Substitutions in a minibinder against a HigA family antitoxin

The target was a HigA family addiction module antidote protein from Verrucomicrobiae, possibly a single domain of it. The site combined its N-terminal loop, the helix that follows and a helix further along the chain.

Target sequence: MNLKTNPAAGLIHDELEARGIAASRAAEGMHIPRSRLSDIFGGRKGVSVDTALRIERYLGISASLLMRLQADFDLSKATREKGAELKRTIKPLTV

Starting 64-residue minibinder: MPIDPAELRRAARRMARRFDLDEDVLRRAAEELRRGRPVSEALAPLSDGLAEYFYRLFERLRAR

Computed backbone of the complex, before any changes:
Amino acid sequence: MNLKTNPAAGLIHDELEARGIAASRAAEGMHIPRSRLSDIFGGRKGVSVDTALRIERYLGISASLLMRLQADFDLSKATREKGAELKRTIKPLTV
Amino acid sequence: MPIDPAELRRAARRMARRFDLDEDVLRRAAEELRRGRPVSEALAPLSDGLAEYFYRLFERLRAR
Repeated sequence: MNLKTNPAAGLIHDELEARGIAASRAAEGMHIPRSRLSDIFGGRKGVSVDTALRIERYLGISASLLMRLQADFDLSKATREKGAELKRTIKPLTV
Repeated sequence: MPIDPAELRRAARRMARRFDLDEDVLRRAAEELRRGRPVSEALAPLSDGLAEYFYRLFERLRAR
């Protein structure tokens, strides 16, 4: 998979839209800065464990699901950026 | 109620474009779900997280 957009951010955005909740109201209810949600939706920040737990409490989205989606994105990005170098420099353990 | 095949196809294409996923993979998965193939088989090409996300989309369409 070649994820260029963070699906954790997408899922959060979709849930707020489906429920008709403004992002500013959601940030207030989660006790996080408005800028944090804006940065997540804009792709400038990922979803941290702390933020995932606050979202789970507020919206009911599994924090585990959010973190798995975030990991998919982080792994895809890191593989694209570092994969060839790691393959060249790190040898698999044989025994 | 059965899902409109065209609506499901459009939803799969929209998600594929949004996250730069392989559109053919999502289109095939959507068709298999529509035909009643077990979720674990239909969504096998996706990671566990993306499979759960796509299944939530599918369920929302079916509930209409």

The binder faced this site with the end of helix 1, its loops and helix 4. All structures and binding effects here were computed, not measured. Each mutant was built on and compared with the reference, meaning the best design up to that point.

1. P45→S/Y53→L. Binder loop residue P45 had no stable contact. Y53, in helix 4, lay against target P7, G10, L11 and L69 and hydrogen-bonded to D14 and the backbone of G10 and L11. Introduced into the reference, the pair produced a predicted loss in binding. No reliable pose emerged. Leucine cannot make those side-chain hydrogen bonds, though losing the proline may also have loosened the loop.

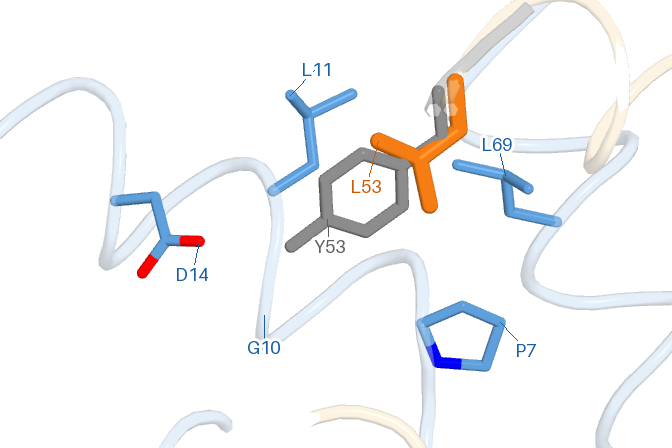
Y53→L near target P7, G10, L11, D14 and L69, with the old side chain gray, the new one orange and target residues blue. These views use one predicted model apiece and draw its polar contacts as dashes; only those that persist from model to model count as bonds in the text.

2. F19→L/E52→I. F19, in helix 1, rested on target T5, N6, P7 and G10, while E52, in helix 4, touched L65 and formed a salt bridge with R68. With these substitutions, predicted affinity fell sharply. The binder could not be placed with confidence. Losing the broad aromatic face, the charge pair or both could have been responsible.

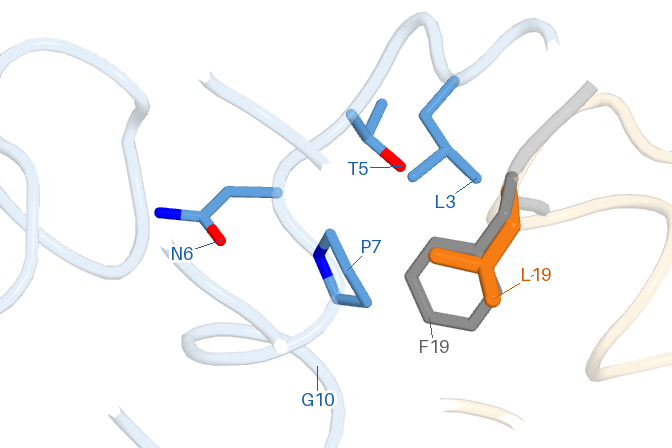
F19→L beside target T5, N6, P7 and G10.

3. R18→V/L50→F. R18, in helix 1, formed a salt bridge with target D14, touched G10 and hydrogen-bonded to T5 and G10. L50, in helix 4, sat among target M1, L3, P7 and L69. Think of this mutant as a major predicted downgrade. Its pose was uncertain. Valine cannot pair with an acid, and phenylalanine may have crowded the leucine's space.

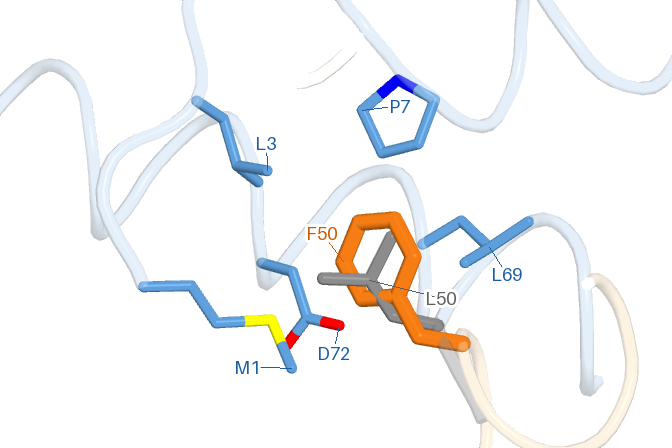
L50→F among target M1, L3, P7 and L69.

4. L50→Y. This changed only the leucine contacting target M1, L3, P7 and L69. The computed verdict was affinity-reducing, with no dependable pose. A large ring with a polar tip probably suited this hydrophobic patch less well than leucine did.

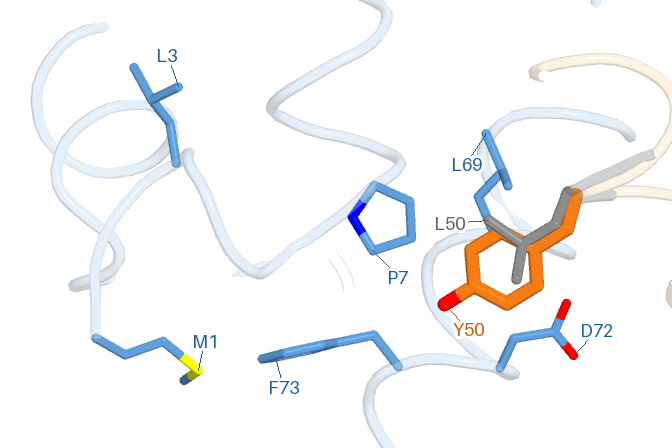
L50→Y near target M1, L3, P7, L69 and F73.

5. L50→I/E52→L. These replaced the same leucine and the glutamate paired with target R68. Together they produced a large loss in modelled binding. No convincing complex was found. Isoleucine matches leucine in size but branches closer to the backbone, so shape may have mattered, although the missing charge at 52 could also account for the result.

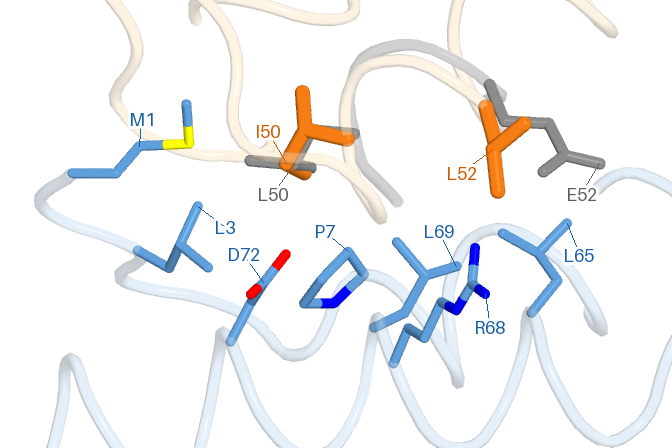
L50→I/E52→L near target M1, P7, L65, R68 and L69.

6. R27→L/R56→M. R27, in helix 2, had no lasting target contact, and R56, in helix 4, leaned on target L65. With this pair, expected affinity rose greatly, and the mutant became the reference. L27 stayed off the interface, while M56 packed against target L11. A flexible, uncharged side chain plausibly suited these leucines better than arginine, but neither substitution was tested alone.

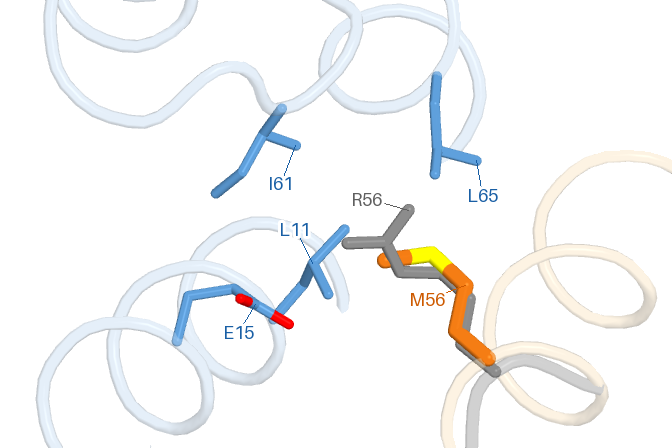
R56→M near target L11, E15, I61 and L65.

7. F19→W/M56→R. F19 covered target T5 through P7 and G10, and M56 touched L11. The pair amounted to a steep downgrade in predicted binding, leaving the placement unresolved. Restoring arginine may have undone part of the earlier gain, and tryptophan may have been too large against the target's loop.

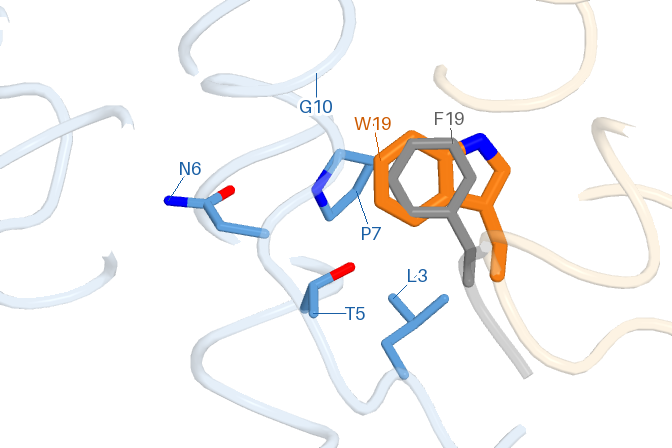
F19→W beside target T5, N6, P7 and G10.

8. L21→D/R60→T. Loop residue L21 contacted target M1, and R60, in helix 4, formed a salt bridge with E15. The prediction was strongly affinity-reducing, without a trustworthy pose. Aspartate is a poor partner for a methionine side chain and threonine cannot keep the salt bridge, so either could have hurt.

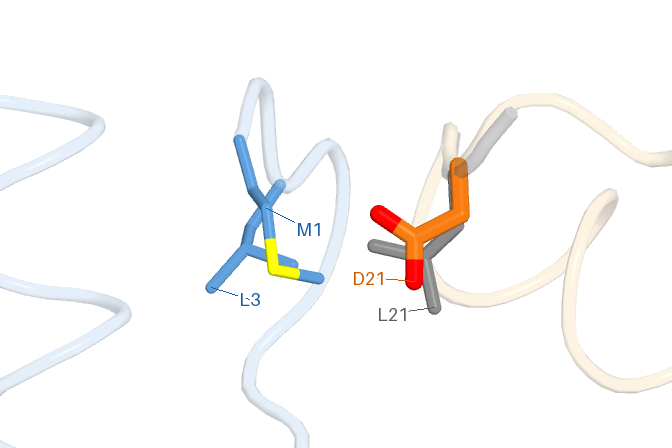
L21→D beside target M1 and L3.

9. G49→W/Y53→M. G49, in helix 4, only grazed target L65, R68 and L69, while Y53 both packed and hydrogen-bonded around G10 and L11. In the reference, these produced a heavy predicted loss. The model settled on no clear arrangement. Tryptophan probably needed more room than was available, and methionine lacked the tyrosine's ring and hydroxyl.

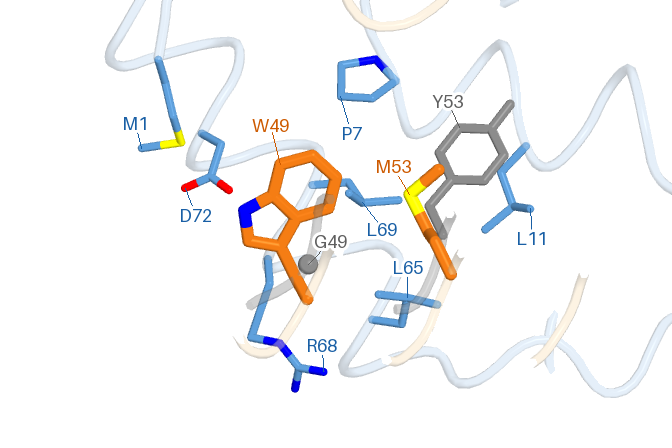
G49→W/Y53→M near target P7, L11, L65, R68 and L69.

10. R60→E. This reversed the charge that paired with target E15. Computed affinity dropped markedly, and no pose was well supported. As a lone substitution, it pointed directly at position 60, where attraction to E15 had probably become repulsion.

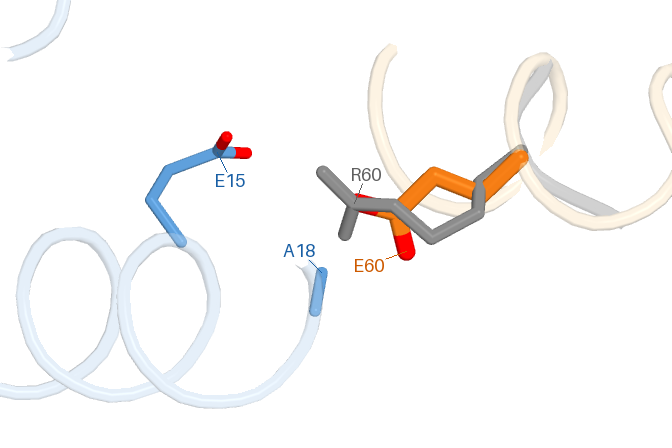
R60→E near target E15 and A18, with the mutant laid onto the earlier design's pose.

11. S47→M/M56→Y. Loop residue S47 hydrogen-bonded to target D72, and M56 lay on L11. Think of this as a severe downgrade in the model, which could not position the binder reliably. Methionine gave up the serine hydroxyl, and a rigid tyrosine may have fitted poorly at 56. Their effects could not be separated.

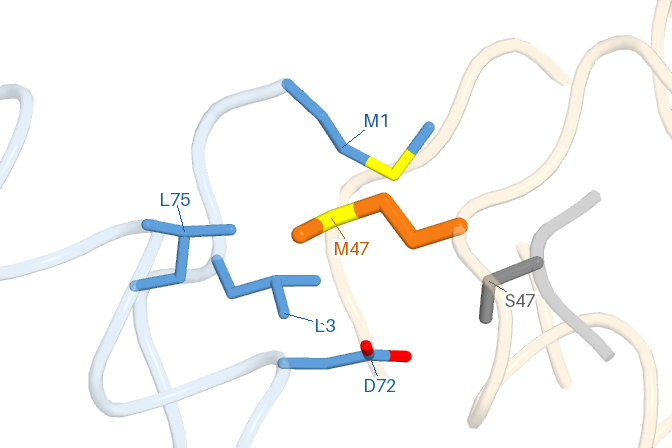
S47→M near target M1, L3, D72 and L75.

12. D20→N. This loop aspartate packed against target K4, though their starting salt bridge was no longer present in the reference. The substitution was predicted to be affinity-enhancing and was carried forward. N20 kept the K4 contact and added a hydrogen bond to the backbone of target N2. The likely reason was that an amide can donate a hydrogen bond, which a carboxylate cannot.

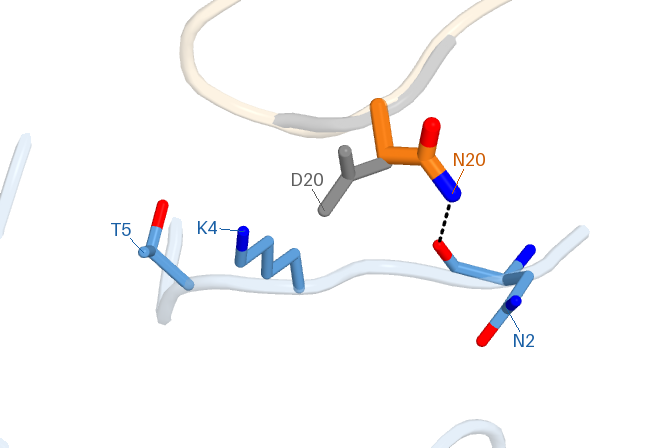
D20→N beside target N2, K4 and T5.

13. V25→I. V25, in helix 2, made no persistent contact with the target. The substitution produced essentially no change in predicted binding and was not kept. I25 made no such contact either, as might be expected for a conservative change away from the interface.

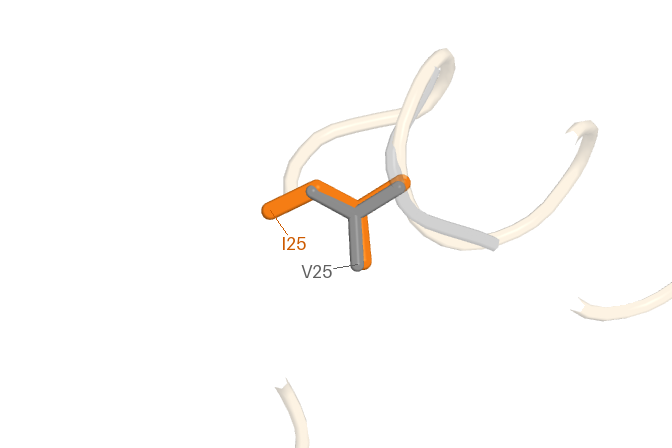
V25→I, with no target residue close enough to be drawn.

14. M15→F/G49→A. M15, in helix 1, had no regular target contact, and G49 just brushed target L65, R68 and L69. With both changed, expected affinity increased, making this the new reference. A49 packed on R68 and L69, F15 remained off the interface, and binder D48 lost a salt bridge with R68. A methyl group may have filled a gap too small for tryptophan while stabilizing the helix, though F15 could have helped through the binder's fold.

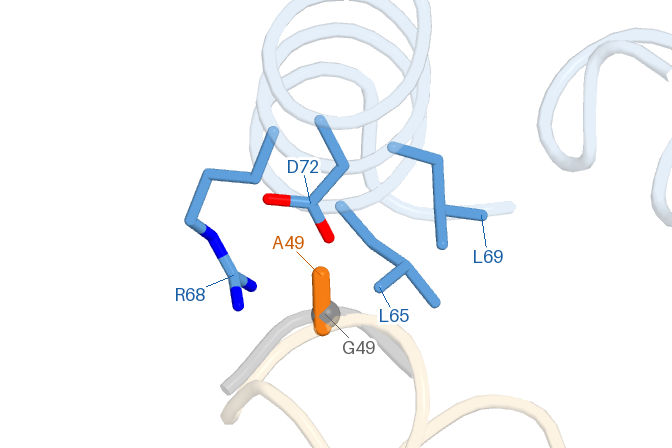
G49→A near target L65, R68, L69 and D72.

15. L50→Q/E52→N. L50 now touched target M1, P7 and L69, and E52 still met L65 and R68. This was a big downgrade to computed binding, with the pose left in doubt. Glutamine brought a polar group to a hydrophobic patch and asparagine removed the charge facing R68, so both probably contributed.

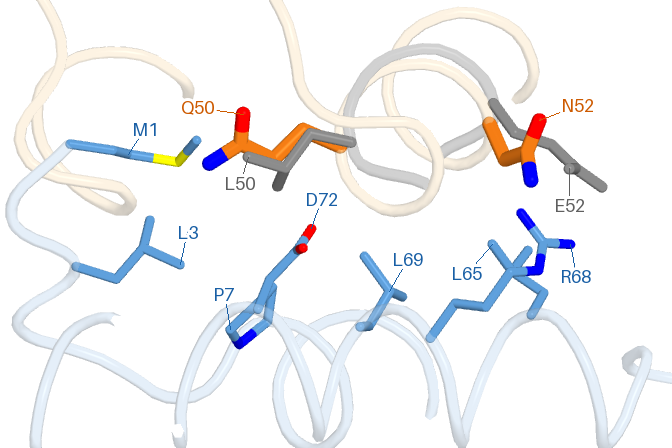
L50→Q/E52→N near target M1, P7, L65, R68 and L69, with the mutant laid onto the earlier design's pose.

16. N20→P/Y53→F. N20 contacted target N2 and K4, and Y53 retained its packing and its hydrogen bonds to G10, L11 and D14. The model marked the pair as strongly affinity-reducing and gave no credible pose. Phenylalanine kept the ring but lost the hydroxyl, suggesting that the hydrogen bonds mattered. However, proline also removed the amide at 20 and could have distorted the loop.

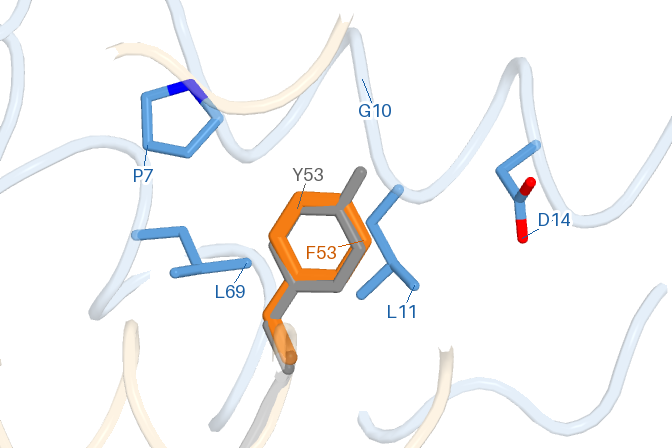
Y53→F near target P7, G10, L11, D14 and L69.

17. E52→Y. E52 packed on target L65 and paired with R68. Introduced into the reference, tyrosine produced a predicted loss in binding. Y52 still touched L65 and binder L50 regained contact with target L3, but the salt bridge was gone. Packing apparently did not replace the charge, in line with the other uncharged residues tried at 52.

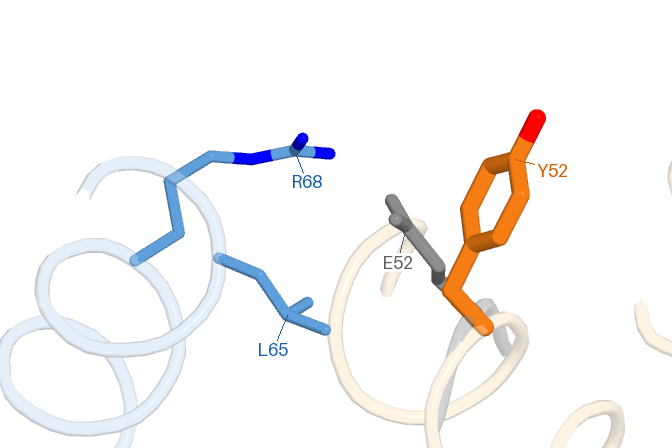
E52→Y beside target L65 and R68.

The best design overall was mutant 14, carrying M15→F/D20→N/R27→L/G49→A/R56→M. It had a confidently modelled interface and was predicted to bind far better than the start.

Final sequence: MPIDPAELRRAARRFARRFNLDEDVLLRAAEELRRGRPVSEALAPLSDALAEYFYMLFERLRAR

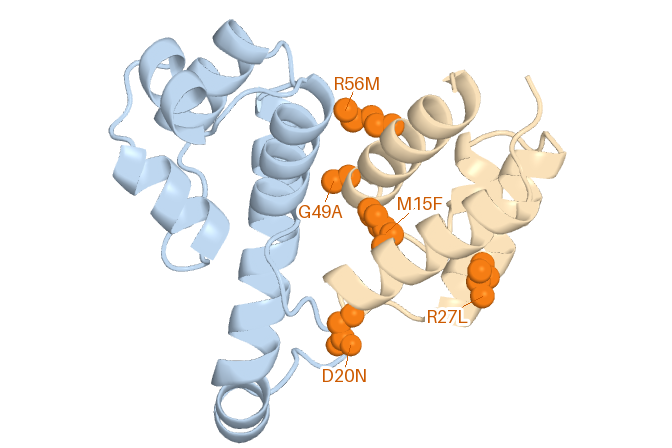
The final complex, with the target pale blue, the binder pale orange and side chains that differ from the start as orange spheres.

For this target, the predictions favored a closely fitted hydrophobic center on binder helix 4: leucine at 50 against target M1, P7 and L69, a small alanine at 49 against R68 and L69, and methionine at 56 against L11. Tyrosine at 53 combined packing with hydrogen bonds to G10, L11 and D14. Around the center they favored complementary charges, with binder R18, E52 and R60 facing target D14, R68 and E15 respectively, plus a serine hydroxyl at 47 for D72. Along the target's N-terminal stretch, they favored phenylalanine at 19, asparagine at 20 and leucine at 21.

The clearest things to avoid, judging from single substitutions, were tyrosine at 50, an uncharged ring at 52 and an acid at 60, while asparagine was preferred to aspartate at 20. Bulk at 49 and replacements for F19 or Y53 also fared poorly in the predictions, but the preferences at these and the remaining positions rested on paired substitutions and were less certain.